Biochemist: The target is the lasso peptide biosynthesis B2 protein from Alphaproteobacteria.

Target sequence: MRKLRKIYWAFRRFWLLPVERKLMYAEAFVRLSSAWLLIRLVPFSAWRGLMGQPGPLPQSNAARDQDKAIASEIASLHFVVHRVFGTRFTCLMLALSARGMLKVRGIPSELVLGVKRKPDNSQTDKLGAHAWVRSGPIEIIGQEGSEDFTPVAVFGAY

Starting minibinder sequence: SEEIAIVKLLADLIDEIEDSPEAFDAFMVLVSGAINLLNKEGVDLLDDIVDEIQKVEDDDDDDDNKKKKKKALKKAKKDLKKYAKKLRKAQQ

This is the structural model for those sequences.
């Protein structure tokens, strides 16, 4: 019952949103659907460049105040989508969607990939992987719990 | 070294892909990260492995497709382990 009630309330609040926010949700769903197709059906060599440039952004790329507001809206939007749809969208799909929305708006971001191995004497079931996105100090998606993961790659874009 | 470690982790994930869609997503995250660490030979190997796994991941669950998936995953694991040994020799 709690999960159905959460979905119901999210739907009702969506109908009350300004048109600008509705368009941002539509963009996010297009990007999430595209990410699913790329990961599953397109040769990896053809889309892996969408991750961005290898390595962290230069430290001098600070977000402006206007960019911070837009980045926070993108973060809030993806938090809602993740909460409503649960595991339907993977962390990599959410990261690619959020990254794409930031990039077309000229907002610098870093996409981070990390792994962890949980110690419990088993050999195979403990490997986890996670993707998260940040824009300077702003946590866009996936940052909660990311401290348990060891970063293995960072991709910058602006 | 980080290269050997990440290649071994990829090989470990191969065993889980047959039974778990979550393992495929984890594999894709790790492969995407590995392209920062590996040279051109390693990246080309990963491109080939991902392409072969993609071909079998969305197939129907009949007996012929299960055999093709198991064969592709076994080959991918063998290729990753062979590459890890190659990296280890090169670092001596």
């Amino acid at each position: 019952m709690r999960k159905l009630r959460k979905i119901y309330w999210a739907f009702r609040r969506f109908w009350l949103l300004p048109v600008e926010r509705k368009l941002m949700y539509a963009e996010a769903f297009v990007r999430l659907s595209s990410a699913w197709l790329l990961i599953r059906l397109v040769p990896f060599s053809a889309w892996r460049g969408l991750m961005g440039q290898p390595g962290p952004l230069p430290q001098s790329n600070a977000a402006r105040d206007q960019d911070k507001a837009i980045a926070s809206e993108i973060a809030s939007l993806h938090f809602v989508v993740h909460r409503v749809f649960g595991t339907r969208f993977t962390c990599l799909m959410l990261a690619l969607s959020a990254r794409g929305m930031l990039k077309v708006r000229g907002i610098p971001s870093e996409l981070v990939l990390g792994v962890k191995r949980k110690p419990d004497n088993s050999q195979t079931d403990k490997l986890g992987a996670h993707a998260w996105v940040r824009s300077g100090p702003i946590e866009i998606i996936g940052q909660e719990g990311s401290e348990d993961f060891t970063p293995v790659a960072v991709f910058g874009a602006y | 070294s980080e290269e050997i470690a990440i290649v071994k982790l990829l090989a470990d994930l191969i065993d889980e892909i047959e039974d778990s869609p979550e393992a495929f997503d984890a594999f894709m995250v790790l492969v995407s990260g590995a392209i920062n660490l590996l040279n051109k030979e390693g990246v080309d190997l990963l491109d080939d492995i991902v392409d072969e796994i993609q071909k079998v991941e969305d197939d129907d669950d009949d007996d012929d497709n299960k055999k093709k998936k198991k064969k592709a995953l076994k080959k991918a694991k063998k290729d990753l382990k062979k590459y890890a040994k190659k990296l280890r020799k090169a670092q001596q």

Structural biologist: Every structure and binding effect we discuss is computed, not measured.

Biochemist: The first variant has E to Q at position 16, where the binder's first helix grazes target D125. True or false: predicted binding changes very little.

Structural biologist: False; it improves, and this becomes the running best. Q16 lightly touches target D125, K126 and L127. Removing a negative charge beside an aspartate probably eases repulsion.

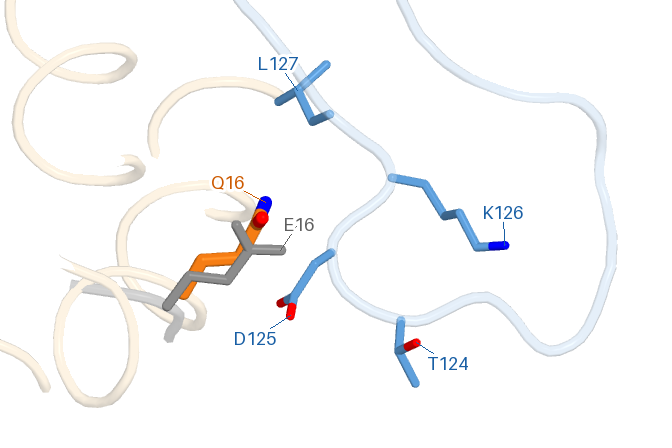
E to Q at position 16 near target D125, K126 and L127, with the old side chain gray, the new one orange and target residues blue. Each close-up shows one of several predicted models, with close polar atoms joined by dashes; a bond that most other predictions lack is treated as absent in the text.

Biochemist: In the binder's third helix, D47 rests against target S45 and forms a salt bridge with R48. Is D to E at position 47 an improvement?

Structural biologist: No, it's a large predicted step backward, so D47 stays. No reliable pose emerges. Since the charge is unchanged, the extra length may be what fits poorly.

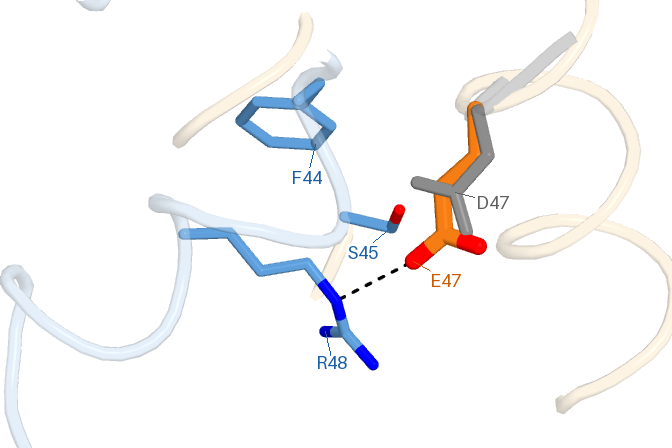
D to E at position 47, with target F44, S45 and R48.

Biochemist: Binder L13, in the first helix, lies against target L127. Does binding get worse or better with L to I at position 13?

Structural biologist: Better, the prediction says, and we keep it. I13 still meets L127, while binder Q16 settles against target K126. Branching closer to the backbone may adjust the local packing.

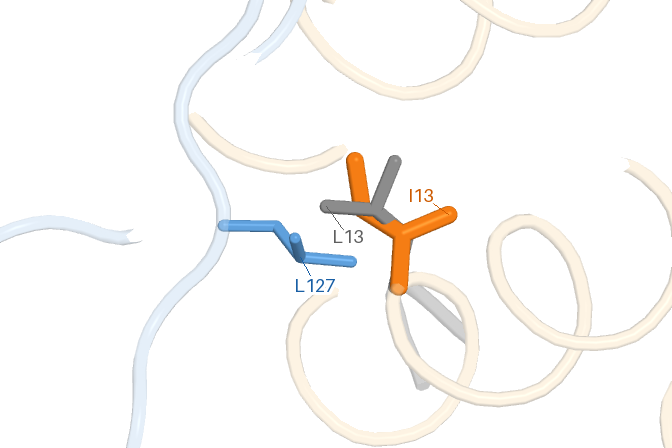
L to I at position 13, with target L127.

Biochemist: Next come A to V at position 11, S to A at position 32 and G to Y at position 33. A11, in the first helix, has no stable contact. In the second, S32 meets target M51, and G33 skims target L113, V152, A153 and F155. Will the target be bound less tightly?

Structural biologist: No, much more tightly by prediction, and all three carry forward. V11 makes no stable contact either, A32 touches target M51 and F155, and Y33 covers P54, A153 and F155. The binder shifts: its L9 trades target L127 for V152, its E22 hydrogen-bonds to target H130, its I13 slips from L127, and its D12 loses a salt bridge to target R117. The ring plausibly fills hydrophobic space that glycine leaves empty, though this variant cannot apportion credit.

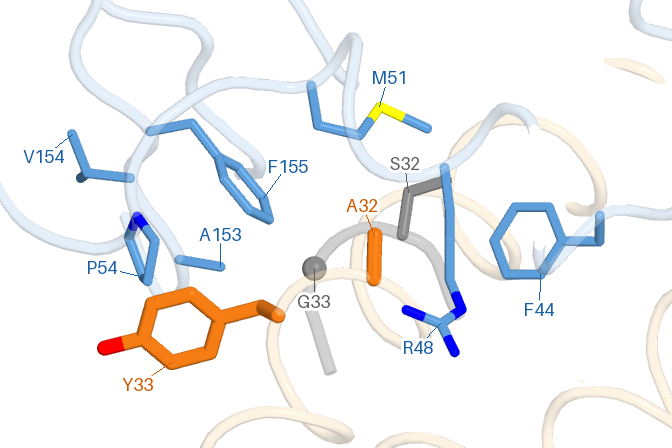
S to A at position 32 and G to Y at position 33, with target M51, P54, A153 and F155.

Biochemist: In the second helix, take F to Y at position 24, I to R at position 35 and N to H at position 36. F24 has no lasting contact, I35 leans on target R48, and N36 on target P54. Should I expect binding to stay intact, or change?

Structural biologist: Expect a change for the better, giving a new running best. Y24 brushes target I39 and R40, H36 keeps P54, and R35 lies against R48 despite their like charges. The pose moves again. Binder D12 regains target R117, and binder Q16 hydrogen-bonds to the target backbone at L127. Binder E22 trades target H130 for T90, while binder D25 loses a hydrogen bond to the target backbone at C91. The benefit may come from this rearrangement, as the replaced residues' own contacts explain little.

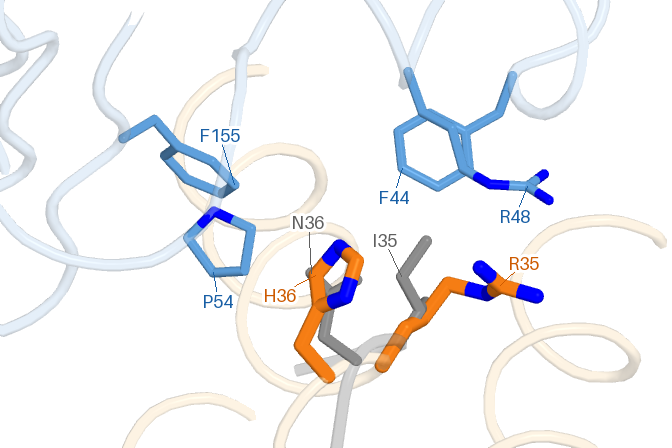
I to R at position 35 and N to H at position 36, with target R48 and P54.

Biochemist: Binder Q54, in the third helix, touches target P43 and F44 and hydrogen-bonds to the F44 backbone. Sort Q to L at position 54: stronger binder, weaker binder, or no change.

Structural biologist: A much weaker binder in the prediction, with no dependable pose, so we retain Q54. Leucine's side chain cannot make that hydrogen bond, which probably matters.

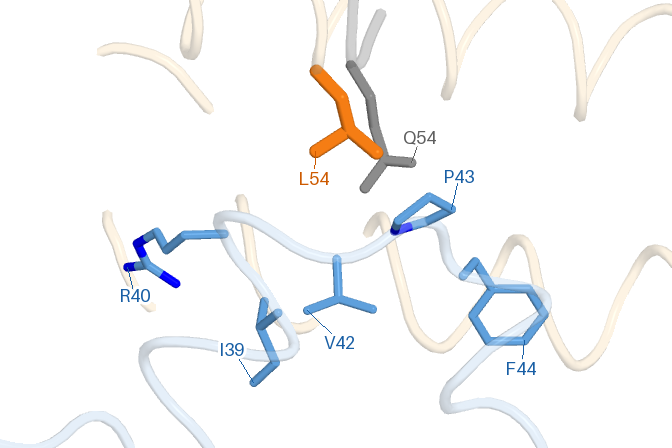
Q to L at position 54, with target P43 and F44.

Biochemist: In the second helix, binder D25 forms a salt bridge with target R40, hydrogen-bonds to T90 and touches L92. True or false: D to M at position 25 changes binding very little.

Structural biologist: False; predicted binding deteriorates sharply, and D25 stays. The variant cannot be placed with confidence. Methionine probably forfeits both polar interactions.

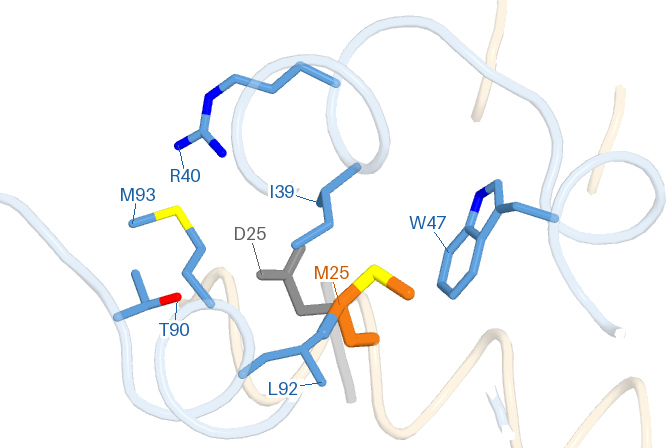
D to M at position 25, with target R40, T90 and L92.

Biochemist: Now combine I to V at position 13, V to T at position 29 and H to Y at position 36. I13 grazes target L127 and A129, V29 in the second helix nestles among target M51, L92 and L113, and H36 meets P54. Is this an improvement over the running best?

Structural biologist: No, it's computed to be a big step backward, without a trustworthy pose, and none is kept. Threonine's hydroxyl may be unwelcome in that hydrophobic patch, but either other replacement could be responsible.

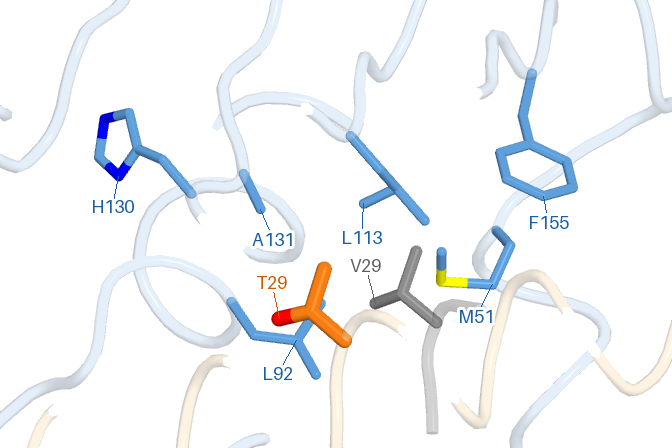
V to T at position 29, with target M51, L92 and L113.

Biochemist: Binder Y33 covers target P54, A153 and F155. Can you tell me whether binding gets worse or better with Y to L at position 33?

Structural biologist: Far worse, by prediction, so tyrosine remains. There is no convincing pose to inspect, but hydrophobicity alone seems insufficient. A broad aromatic ring probably suits the proline and phenylalanine better.

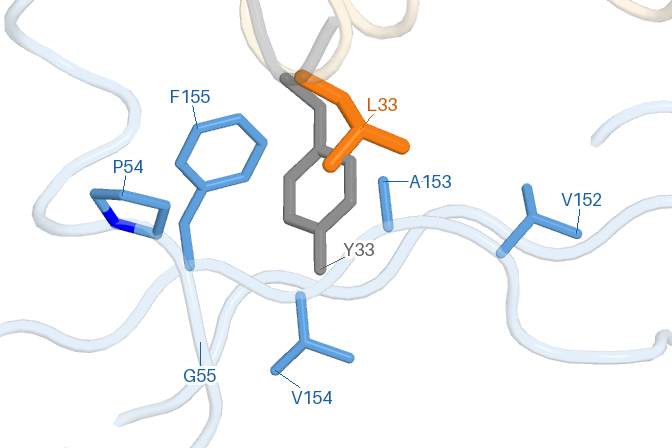
Y to L at position 33, overlaid on the earlier design's pose, with target P54, A153 and F155.

Biochemist: Binder P21, early in the second helix, only just reaches target R40 and T90. Will the target be bound less tightly after P to L at position 21?

Structural biologist: No, about equally tightly as modelled, and the running best keeps proline. L21 does rest against R40, but that contact apparently adds little.

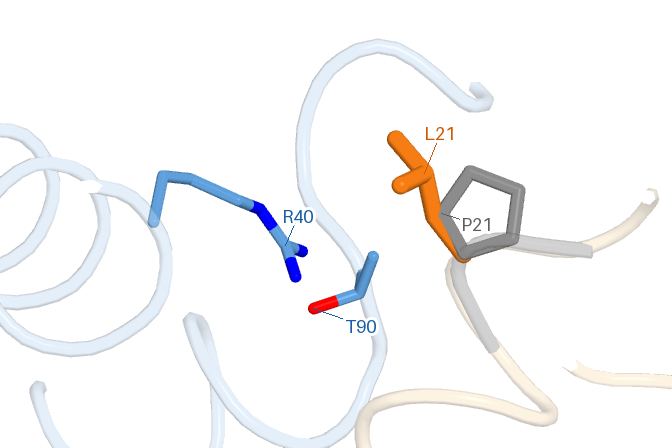
P to L at position 21, with target R40 and T90.

Biochemist: Next door, binder E22 touches target T90 and C91 and hydrogen-bonds to the C91 backbone. Should I expect E to A at position 22 to leave binding intact, or change it?

Structural biologist: Expect a large change for the worse; E22 stays. No clear pose emerges. Alanine is short and lacks a carboxylate, so it probably loses that backbone bond.

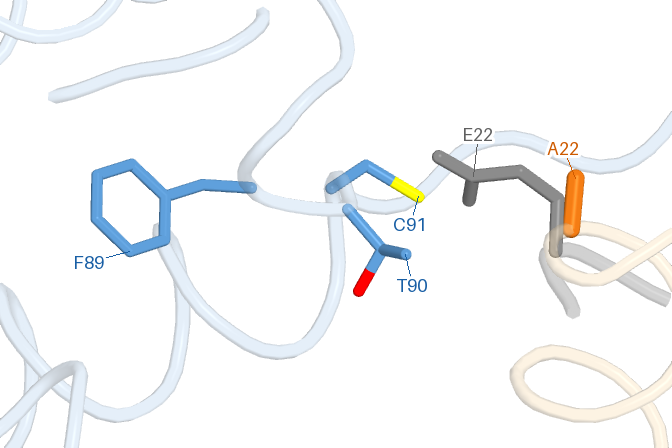
E to A at position 22, with target F89, T90 and C91.

Biochemist: Binder R35 lies against target R48, positive beside positive. Which bin takes R to G at position 35: stronger, weaker, or no change?

Structural biologist: Weaker, as predicted, so R35 remains. The G35 backbone hydrogen-bonds to R48 and the pose shifts. Binder I13 and Q16 settle on target L127, and binder A26 on target A129. However, binder L9 leaves target V152, and E22 loses its T90 contact and C91 bond. Lost side-chain packing, or glycine's tendency to loosen helices, may outweigh any relief from repulsion.

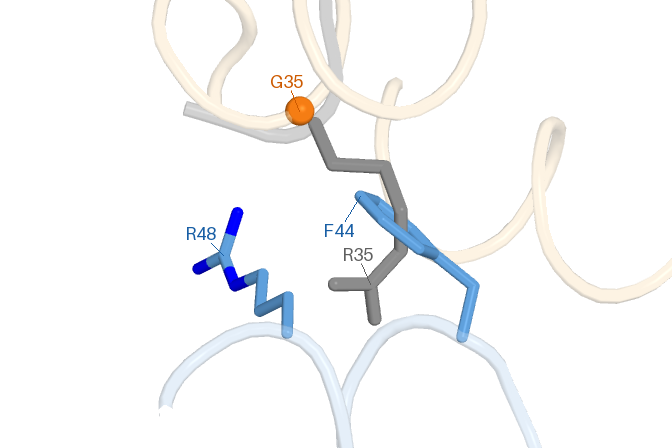
R to G at position 35, with the old binder overlaid on the new pose beside target F44 and R48.

Biochemist: Consider E to D at position 22, A to E at position 32 and Q to H at position 54. On the target, E22 holds T90 and C91, A32 now meets F44 and F155, and Q54 holds P43 and F44. True or false: binding changes very little.

Structural biologist: False; computed binding deteriorates greatly, and we keep none. D22 preserves the C91 bond, and E32 forms a salt bridge with target R48 in place of alanine's aromatic contacts. H54 has no lasting contact, and binder Q16 loses its bond to target L127. The new bridge apparently cannot cover those losses, though no single replacement can be blamed.

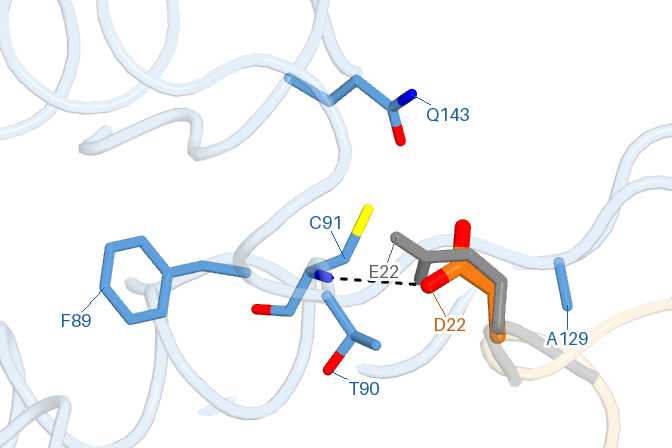
E to D at position 22, with target F89, T90 and C91.

Biochemist: What about E to I at position 22, A to S at position 32 and R to S at position 35? The old residues touch target T90 and C91, F44 and F155, and R48, respectively. Is that an improvement?

Structural biologist: No, it's a major predicted setback, and the running best stands. I22 touches target T90 and A129, S32 meets M51 and hydrogen-bonds to the R48 backbone, and S35 meets F44. The first helix gains packing on target K126 and L127, but binder D25 loses packing on T90, and Q54 leaves P43. The bonds to the target backbone at C91 and F44 also disappear, which may be the combination's main cost.

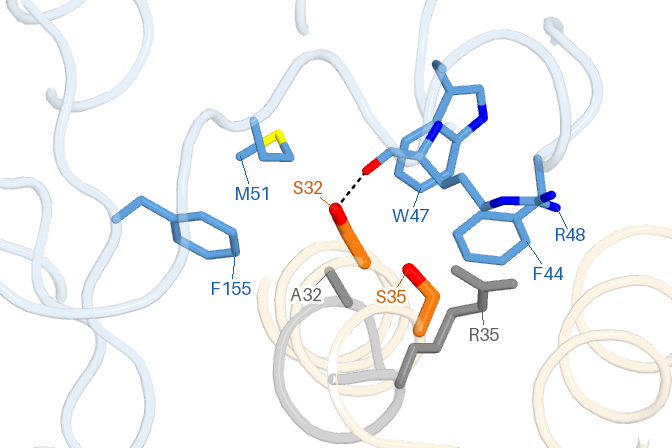
A to S at position 32 and R to S at position 35, with target F44, R48, M51 and F155.

Biochemist: Binder H36 rests on target P54. Does binding get worse or better with H to R at position 36?

Structural biologist: Much worse, the prediction suggests, so H36 stays. With no reliable pose, I can only infer that a compact side chain suits this proline better than a long, charged one.

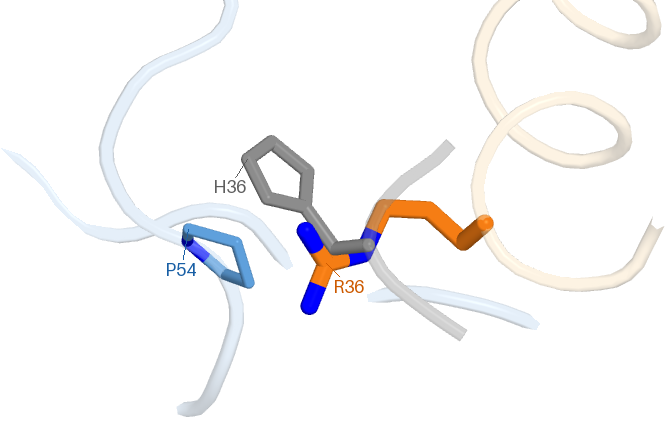
H to R at position 36, with target P54.

Biochemist: Which design is best overall?

Structural biologist: The one carrying V11, I13, Q16, Y24, A32, Y33, R35 and H36. It is predicted to bind far better than the start, with a confidently modelled interface.

Final sequence: SEEIAIVKLLVDIIDQIEDSPEAYDAFMVLVAYARHLLNKEGVDLLDDIVDEIQKVEDDDDDDDNKKKKKKALKKAKKDLKKYAKKLRKAQQ

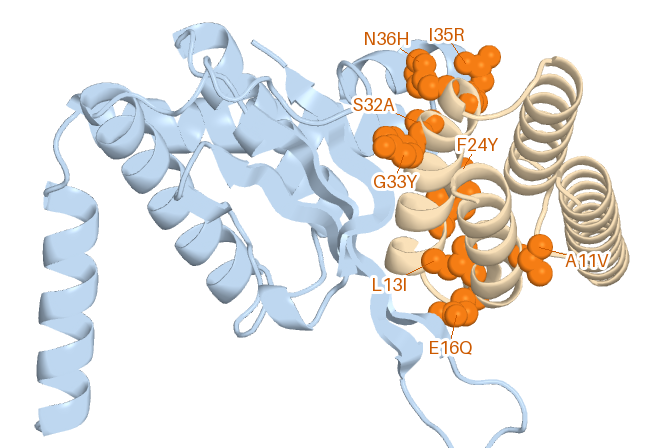
The whole final complex, with the target pale blue, the binder pale orange and side chains that differ from the start as orange spheres.

Biochemist: What does this target want from a binder?

Structural biologist: The predictions favor a hydrophobic face on the second helix. Binder M28, V31 and a small A32 gather around target F44, joined by V50 from the third helix. Binder V29 sits among target M51, L92 and L113, and an aromatic Y33 covers target P54, A153 and F155. Of these, only position 33 is tested alone.

Around that face, they favor polar anchors: binder E22 and Q54 for the target backbone, and D25 for target R40 and T90. On the binder's first helix, they prefer isoleucine to leucine at 13, and neutral glutamine to glutamate at 16. They argue against nonpolar replacements of the anchors, and against leucine at 33, glycine at 35, arginine at 36 and even the conservative glutamate at 47.